Fitting a minibinder to the loops of a PemK/MazF toxin

A protein surface made largely of loops poses an awkward chemical problem: greasy side chains sit among charged ones and exposed backbone, and a binder has to cover the grease without stranding polar groups away from water. This site, on a bacterial PemK/MazF family toxin from a type II toxin-antitoxin system, offered such a mixture across its loops and neighbouring strands.

The target sequence: MNPKPGEVWLVDLGLAAKMRPVVIISRYDPNPPRALVIYVPVTTQYRGSAYEVVLPKFPFLQEGSVANVQGLGSIPSVRLERKLGELSDEVMFNIKQALVFALDLEVDIQQDGSPDADA

The starting 65-residue minibinder: SVEEEVQNTVEWILHNLGHGQMSLAEAKRFADMWLENGWVTRQQYDEFVALFEREAREQAARAAQ

This is the structural model for those sequences.
Amino acid sequence: MNPKPGEVWLVDLGLAAKMRPVVIISRYDPNPPRALVIYVPVTTQYRGSAYEVVLPKFPFLQEGSVANVQGLGSIPSVRLERKLGELSDEVMFNIKQALVFALDLEVDIQQDGSPDADA
Amino acid sequence: SVEEEVQNTVEWILHNLGHGQMSLAEAKRFADMWLENGWVTRQQYDEFVALFEREAREQAARAAQ
């Protein structure tokens, strides 16, 4: 199971058989060294913080859904049950920006891949 | 596609309804959103709501045993 970043999957996080949507943020790797994926959970409990990215409308998300990067985690790839859909590059850029903030990183993220836009 | 995303979401909703992990009201909010956004027809909406109602009833009956 080798998901791509930006895919939204249902996962079983081991809590009372409840399946929840998560955003895959780990890079695509056809031969990963460990069978783990890195994800950000989706929630409807918006707190209004810099850790949260408001998501656009999708058939697979309730209105008011946010990606909560403060909930960043990893799980065994076997816990991925079903792909629901994919986020746009624009939404993923916003999630990556929130990750830069949350992890206190000293980098700039470029949406089009141009290296000349950084400091 | 939107059609595939709706179908995958229906399967998710039915799973959670069957395990008592989603309320019927939550499931109906998905269906309402799909109709309002033009992602399903009225006929599909009625069929999905009936499926959700049936699953919720069956789950409630199991929980009462």

Nothing was measured in a lab, so every structure and outcome here is a computer prediction.

In the starting model, the binder's first helix ran from target P59 and F60, past target R82, to the target loop around M19. Its second helix and the following loop lay along target residues K57 to Q62. Each mutant was made from the best design so far, the incumbent, and its mutations were carried forward only if it did better.

1. Compared with the incumbent, the binder carrying V2S showed essentially no change in predicted affinity. Valine and serine alike only grazed target P59 from the tip of the first helix, so there was probably little to lose. The starting design stayed.

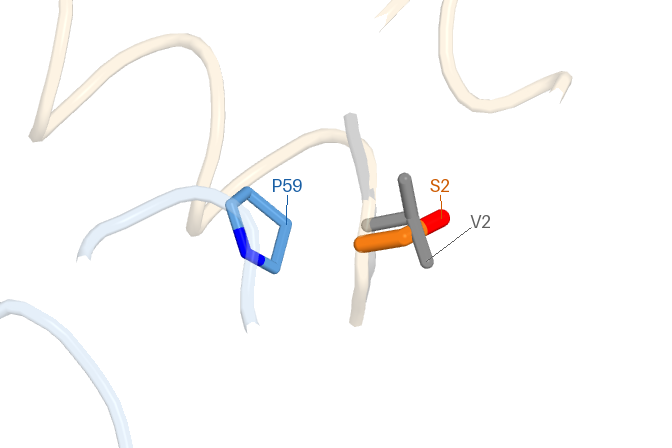
V2S beside target P59, with the old side chain in gray, the new one in orange and target residues in blue. Each close-up shows one of several predicted models, with close polar atoms joined by dashes; a bond that most other predictions lack is treated as absent in the text.

2. Bottom line on V2L, Q21M and F30R: much poorer predicted binding. L2 gained contact with target P59, but M21, in the binder's connecting loop, lost a hydrogen bond to the backbone of target A16. On the second helix, F30 had rested against target F60, L61 and Q62, whereas arginine reached only Q62. Putting a charge in place of that ring plausibly hurt, though it was not tested alone.

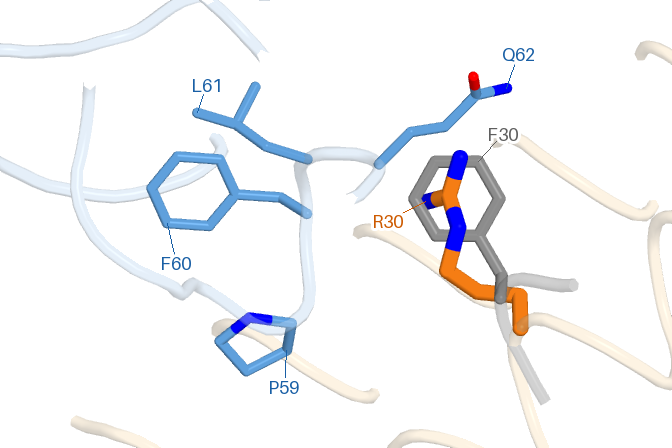
F30R with target P59, F60, L61 and Q62.

3. Here was the deal with the V2M, E5L and M33I mutant: it was predicted to bind far worse. M2 settled against target P59, but L5 lost target F60, and position 33 traded target P59 for E63. Binder N8, W12 and H15 also lost hydrogen bonds while T9 gained one, suggesting that the first helix sat differently.

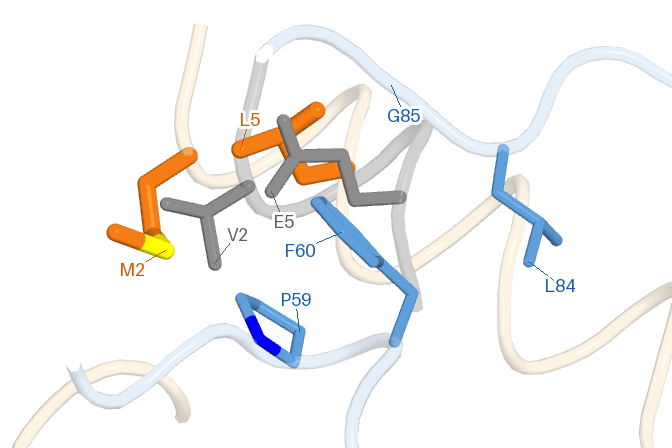
E5L and V2M with target P59, F60, L84 and G85.

4. When E5A, E11D and Q21F were assessed together, modelled binding was weaker than the incumbent's. D11 formed a salt bridge with target R82, and F21 lay along target A16 to K18 without glutamine's hydrogen bond. Meanwhile, the short A5 missed target F60, and binder W12 lost target L84. The new contacts apparently did not cover the losses.

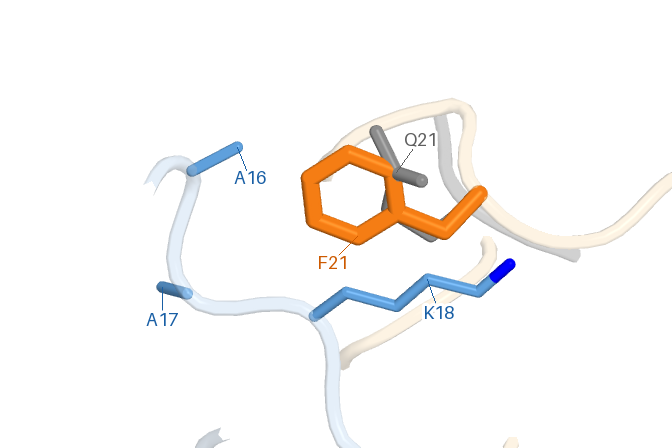
Q21F with target A16, A17 and K18.

5. The E5D, T9V and H15N mutant was one to drop, with far weaker predicted binding. D5 and V9 kept their predecessors' contacts, but N15 gave up both a hydrogen bond to the backbone of target A17 and contact with target M19. Binder W12 also lost its bond to the target M19 backbone, so the trouble may have centred on that loop.

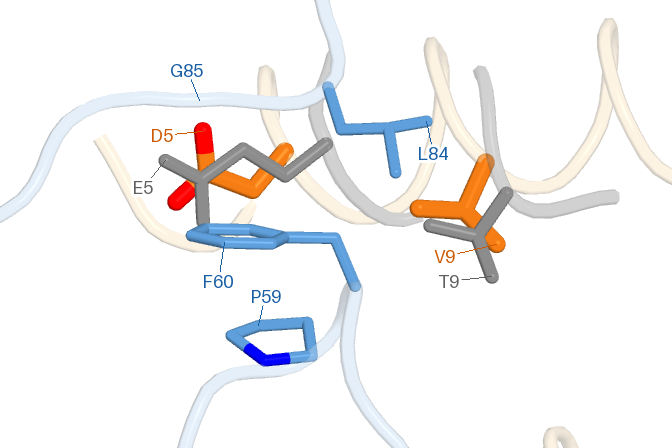
E5D and T9V with target P59, F60, L84 and G85.

6. Against the incumbent, the binder carrying N16L, Q21V and E26T showed a loss of predicted affinity. The amides of N16 and Q21 had bonded to the target backbone at M19 and A16, which hydrocarbon side chains cannot do. L16 still leaned on target M19, but binder W12 and H15 lost their hydrogen bonds to the same loop. Position 26 remained at the fringe of target Q62.

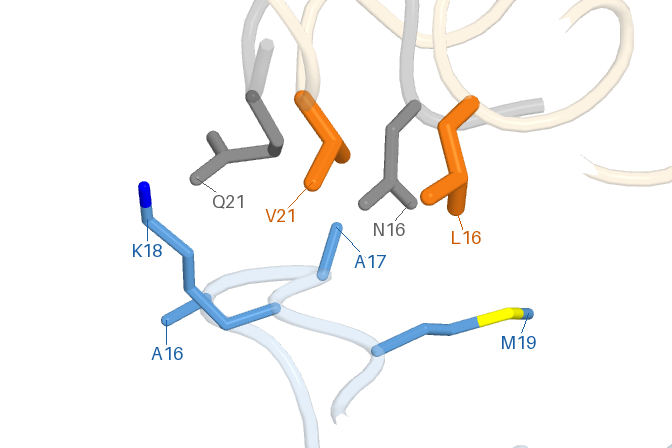
Q21V and N16L with target A16, A17, K18 and M19.

7. The verdict on W12T, M33F and E36R: improved predicted binding, and all three were carried forward. T12 gave up tryptophan's contacts with target L10, M19, P21 and L84 and hydrogen-bonded to target R82 instead, while binder N8 and H15 lost hydrogen bonds. On the second helix, F33 lay against target K57 and E63, and R36 formed a salt bridge with that glutamate, where E36 had held nothing steadily. Swapping a like charge for an opposite one made chemical sense, but the gain belonged to the trio.

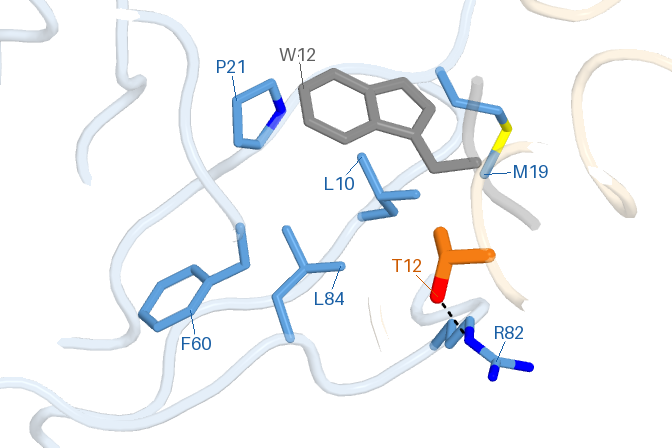
W12T with target L10, M19, P21, F60, R82 and L84.

8. The story with E26K, F33L and N37Q was that predicted binding fell sharply. In the incumbent, these second-helix positions supplied a backbone hydrogen bond to target Q62, a ring against target K57 and E63, and a hydrogen bond to that same lysine. The mutant could not be placed reliably, so its contacts were unknown.

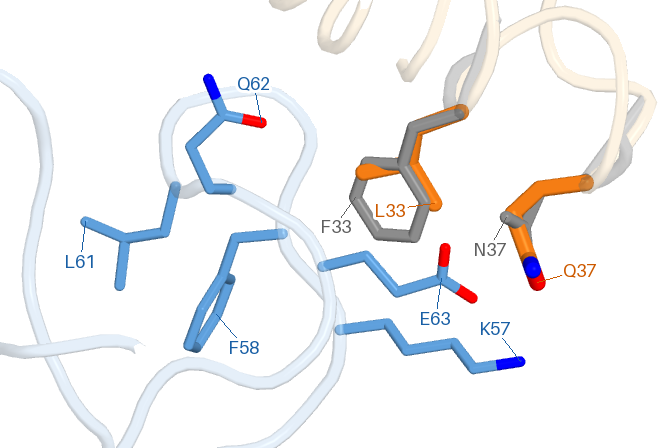
F33L and N37Q, overlaid on the earlier design's pose, with target K57, Q62 and E63.

9. Assessed alone, H15W was predicted to bind less strongly than the incumbent. Neither histidine nor tryptophan made lasting contact with the target from this first-helix position, so the contacts did not explain the decline.

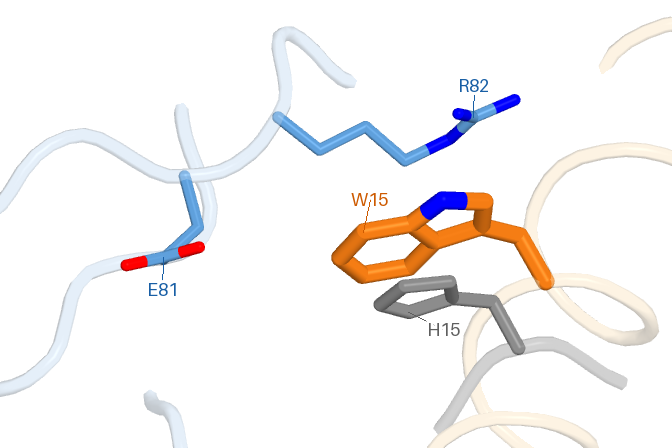
H15W with target E81 and R82.

10. The F33N mutant was a discard, expected to bind far worse. Phenylalanine had covered target K57 and E63, while asparagine only brushed target Q62 and E63. The likely cost was giving up that packing with no hydrogen bond in return.

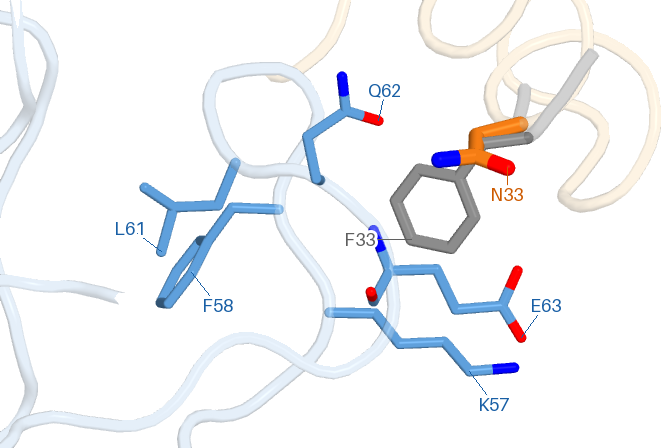
F33N with target K57, F58, L61, Q62 and E63.

11. Relative to the incumbent, the binder carrying V6N, E26R and R36I showed a large loss of computed affinity, and no dependable pose emerged. V6 had sat against target P59, and R36 had paired with target E63. Asparagine is a more polar neighbour for proline and isoleucine cannot form a salt bridge, but neither effect could be separated from the charge reversal near target Q62.

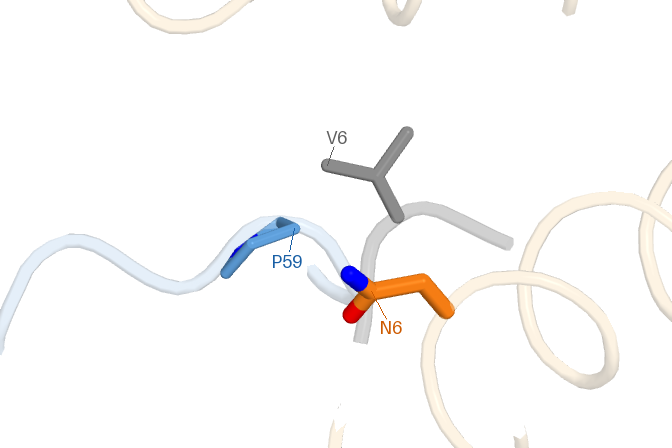
V6N, overlaid on the earlier design's pose, with target P59.

12. Bottom line on V6L, R29Y and F30H: far poorer predicted binding, with the binder's placement uncertain. V6 had touched target P59 and R29 had only skimmed target Q62, while F30 had spanned target F60 to Q62. The more polar histidine was a reasonable suspect, though an unproven one.

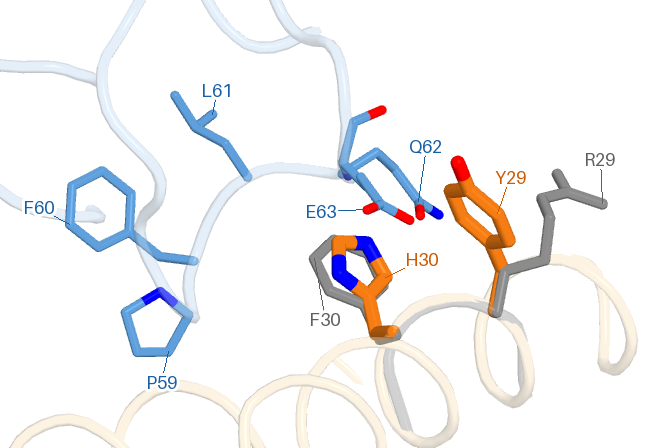
F30H and R29Y, overlaid on the earlier design's pose, with target P59 through E63.

13. As for E5N, Q21E and R29Q, the mutant was predicted to bind worse. N5 kept target P59 but lost F60, and E21 left target M19 to hover near A17 and K18. Position 29 stayed marginal. Binder F30 also lost target F60, and T12 no longer packed against target R82, suggesting a loosening across the site.

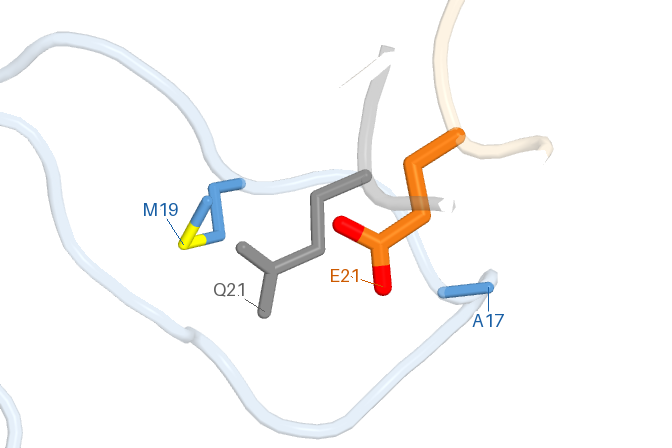
Q21E with target A17 and M19.

14. When Q7E was assessed, its computed binding fell below the incumbent's. This first-helix position had no stable target contact before or after. The mutation added a negative charge, but the contacts gave no reason for the result.

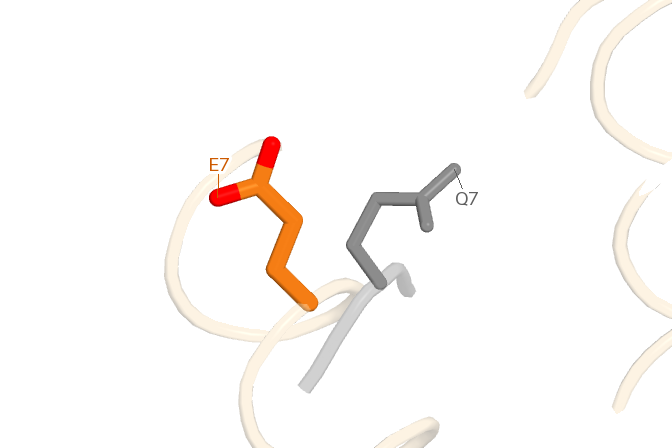
Q7E, with no target residue near enough to be drawn.

15. The F30Y mutant was rejected, with far weaker predicted binding and no trustworthy pose. Only a hydroxyl had been added to the ring that lay against target F60, L61 and Q62. The spot probably had little room for it, or no partner to compensate for burying it.

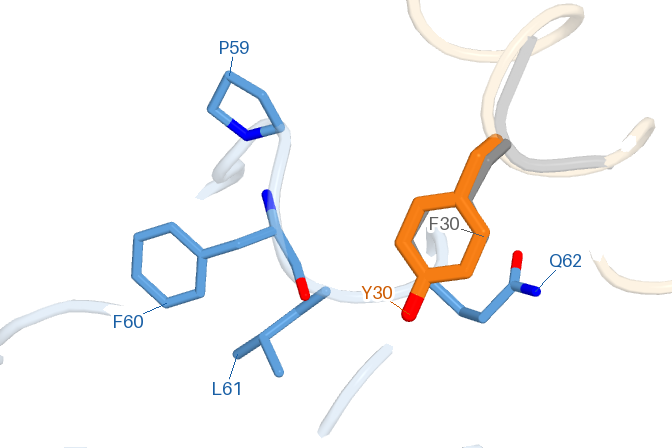
F30Y, overlaid on the earlier design's pose, with target P59, F60, L61 and Q62.

16. Compared with the incumbent, the binder carrying N16L showed a gain in predicted affinity and took its place. Asparagine had scarcely reached target L10 and M19 from the first helix, whereas leucine nestled against both greasy side chains. In mutant 6, the same mutation had come with two others and cost a hydrogen bond. That bond was already gone here, which may have made the swap cheaper.

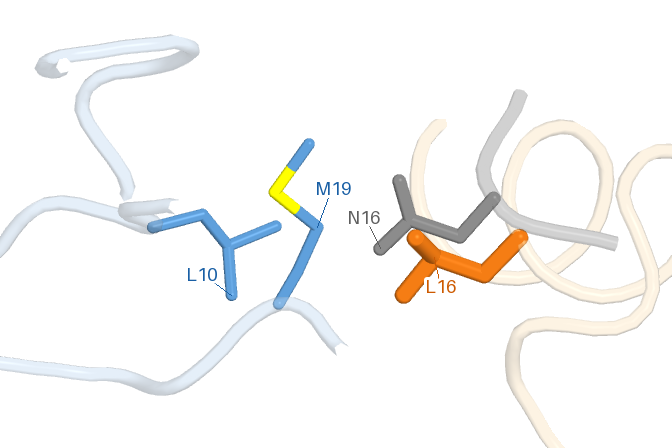
N16L with target L10 and M19.

17. The upshot of V6I, E11Y and F30H: much poorer modelled binding. I6 kept target P59, and Y11 made only glancing contact with target R82. H30 held target Q62 but lost F60 and L61, just as arginine had, again suggesting that this patch preferred a nonpolar ring.

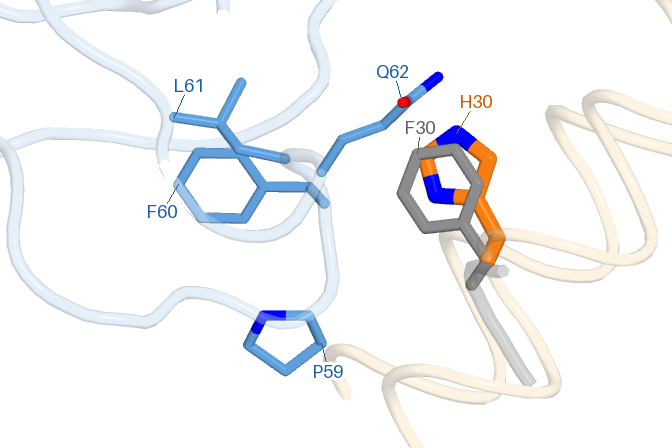
F30H with target P59, F60, L61 and Q62.

18. Here was the deal with F30I, F33V and N37R: the mutant was predicted to bind far worse, and in a different pose. All three positions left the target's K57 to E63 loop. I30 met target M19, V33 met target A16, and R37 grazed target L15. Smaller, branched side chains and the loss of N37's hydrogen bond to target K57 may together have unmoored the second helix.

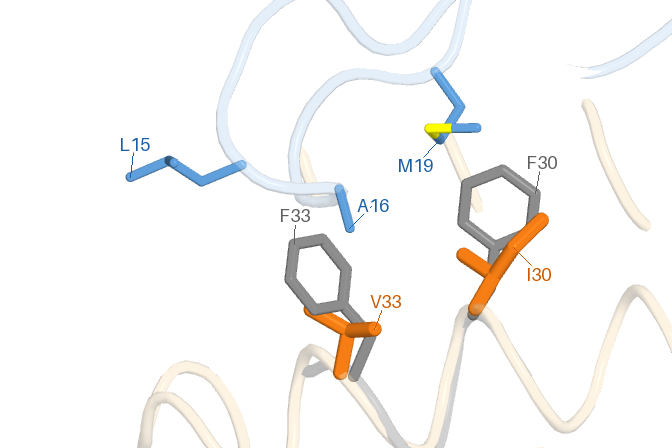
F30I and F33V, with the old binder overlaid on the new pose, beside target L15, A16 and M19.

19. Assessed together, H15W, H19R and F33S gave stronger predicted binding than the incumbent, and all were kept. Neither histidine had held the target steadily, but W15 now lay against target M19 and R82, and R19 brushed that methionine. S33 gave up target K57 but, unlike the earlier asparagine, hydrogen-bonded to target E63, as did binder N37. T12 lost its hydrogen bond to target R82. Since H15W alone had hurt an earlier incumbent, its effect may have depended on its neighbours, and no single mutation could take the credit.

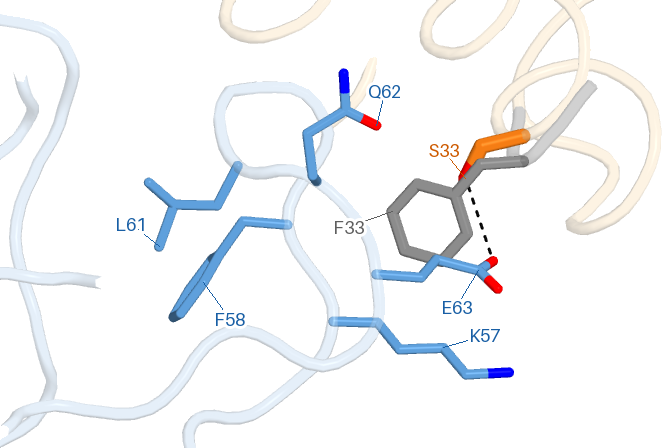
F33S with target K57, F58, L61, Q62 and E63.

Mutant 19 was the best design overall, carrying W12T, H15W, N16L, H19R, M33S and E36R relative to the start. It was predicted to bind far better than the starting design, through a confidently modelled interface.

The final sequence: SVEEEVQNTVETILWLLGRGQMSLAEAKRFADSWLRNGWVTRQQYDEFVALFEREAREQAARAAQ

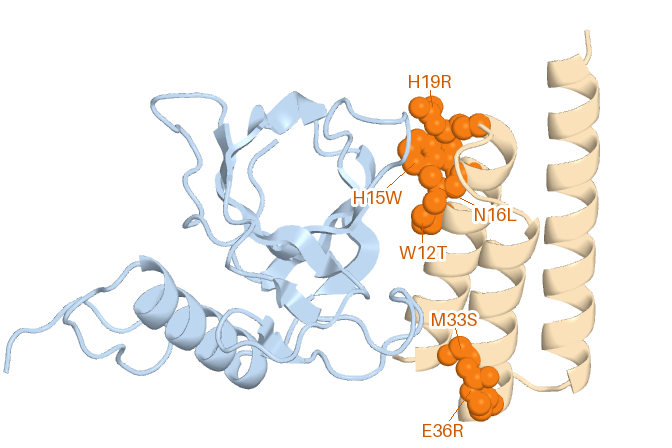
The whole final complex, with the target in pale blue, the binder in pale orange and side chains that differ from the start as orange spheres.

Above all, the predictions favored a close hold on the target loop from K57 to E63. Phenylalanine suited binder position 30: tyrosine alone was very costly, and every combination containing arginine, histidine or isoleucine there fared far worse. Binder E5, V6, T9, W34 and W39 surrounded target P59, although the two tryptophans were never varied. Around target E63, the favored arrangement was a positive charge at binder position 36 with hydrogen-bonding side chains at 33 and 37. Position 33 could pack as phenylalanine or bond as serine, while asparagine did neither well.

On the other side of the site, the predictions favored leucine at binder position 16 against target L10, in a design that also had a small threonine at 12, tryptophan at 15 over target M19 and R82, and glutamine at 21 bonding to the target backbone. They argued against putting polar groups at position 30, replacing several second-helix contacts at once, and assuming that a mutation would behave the same way among different neighbours.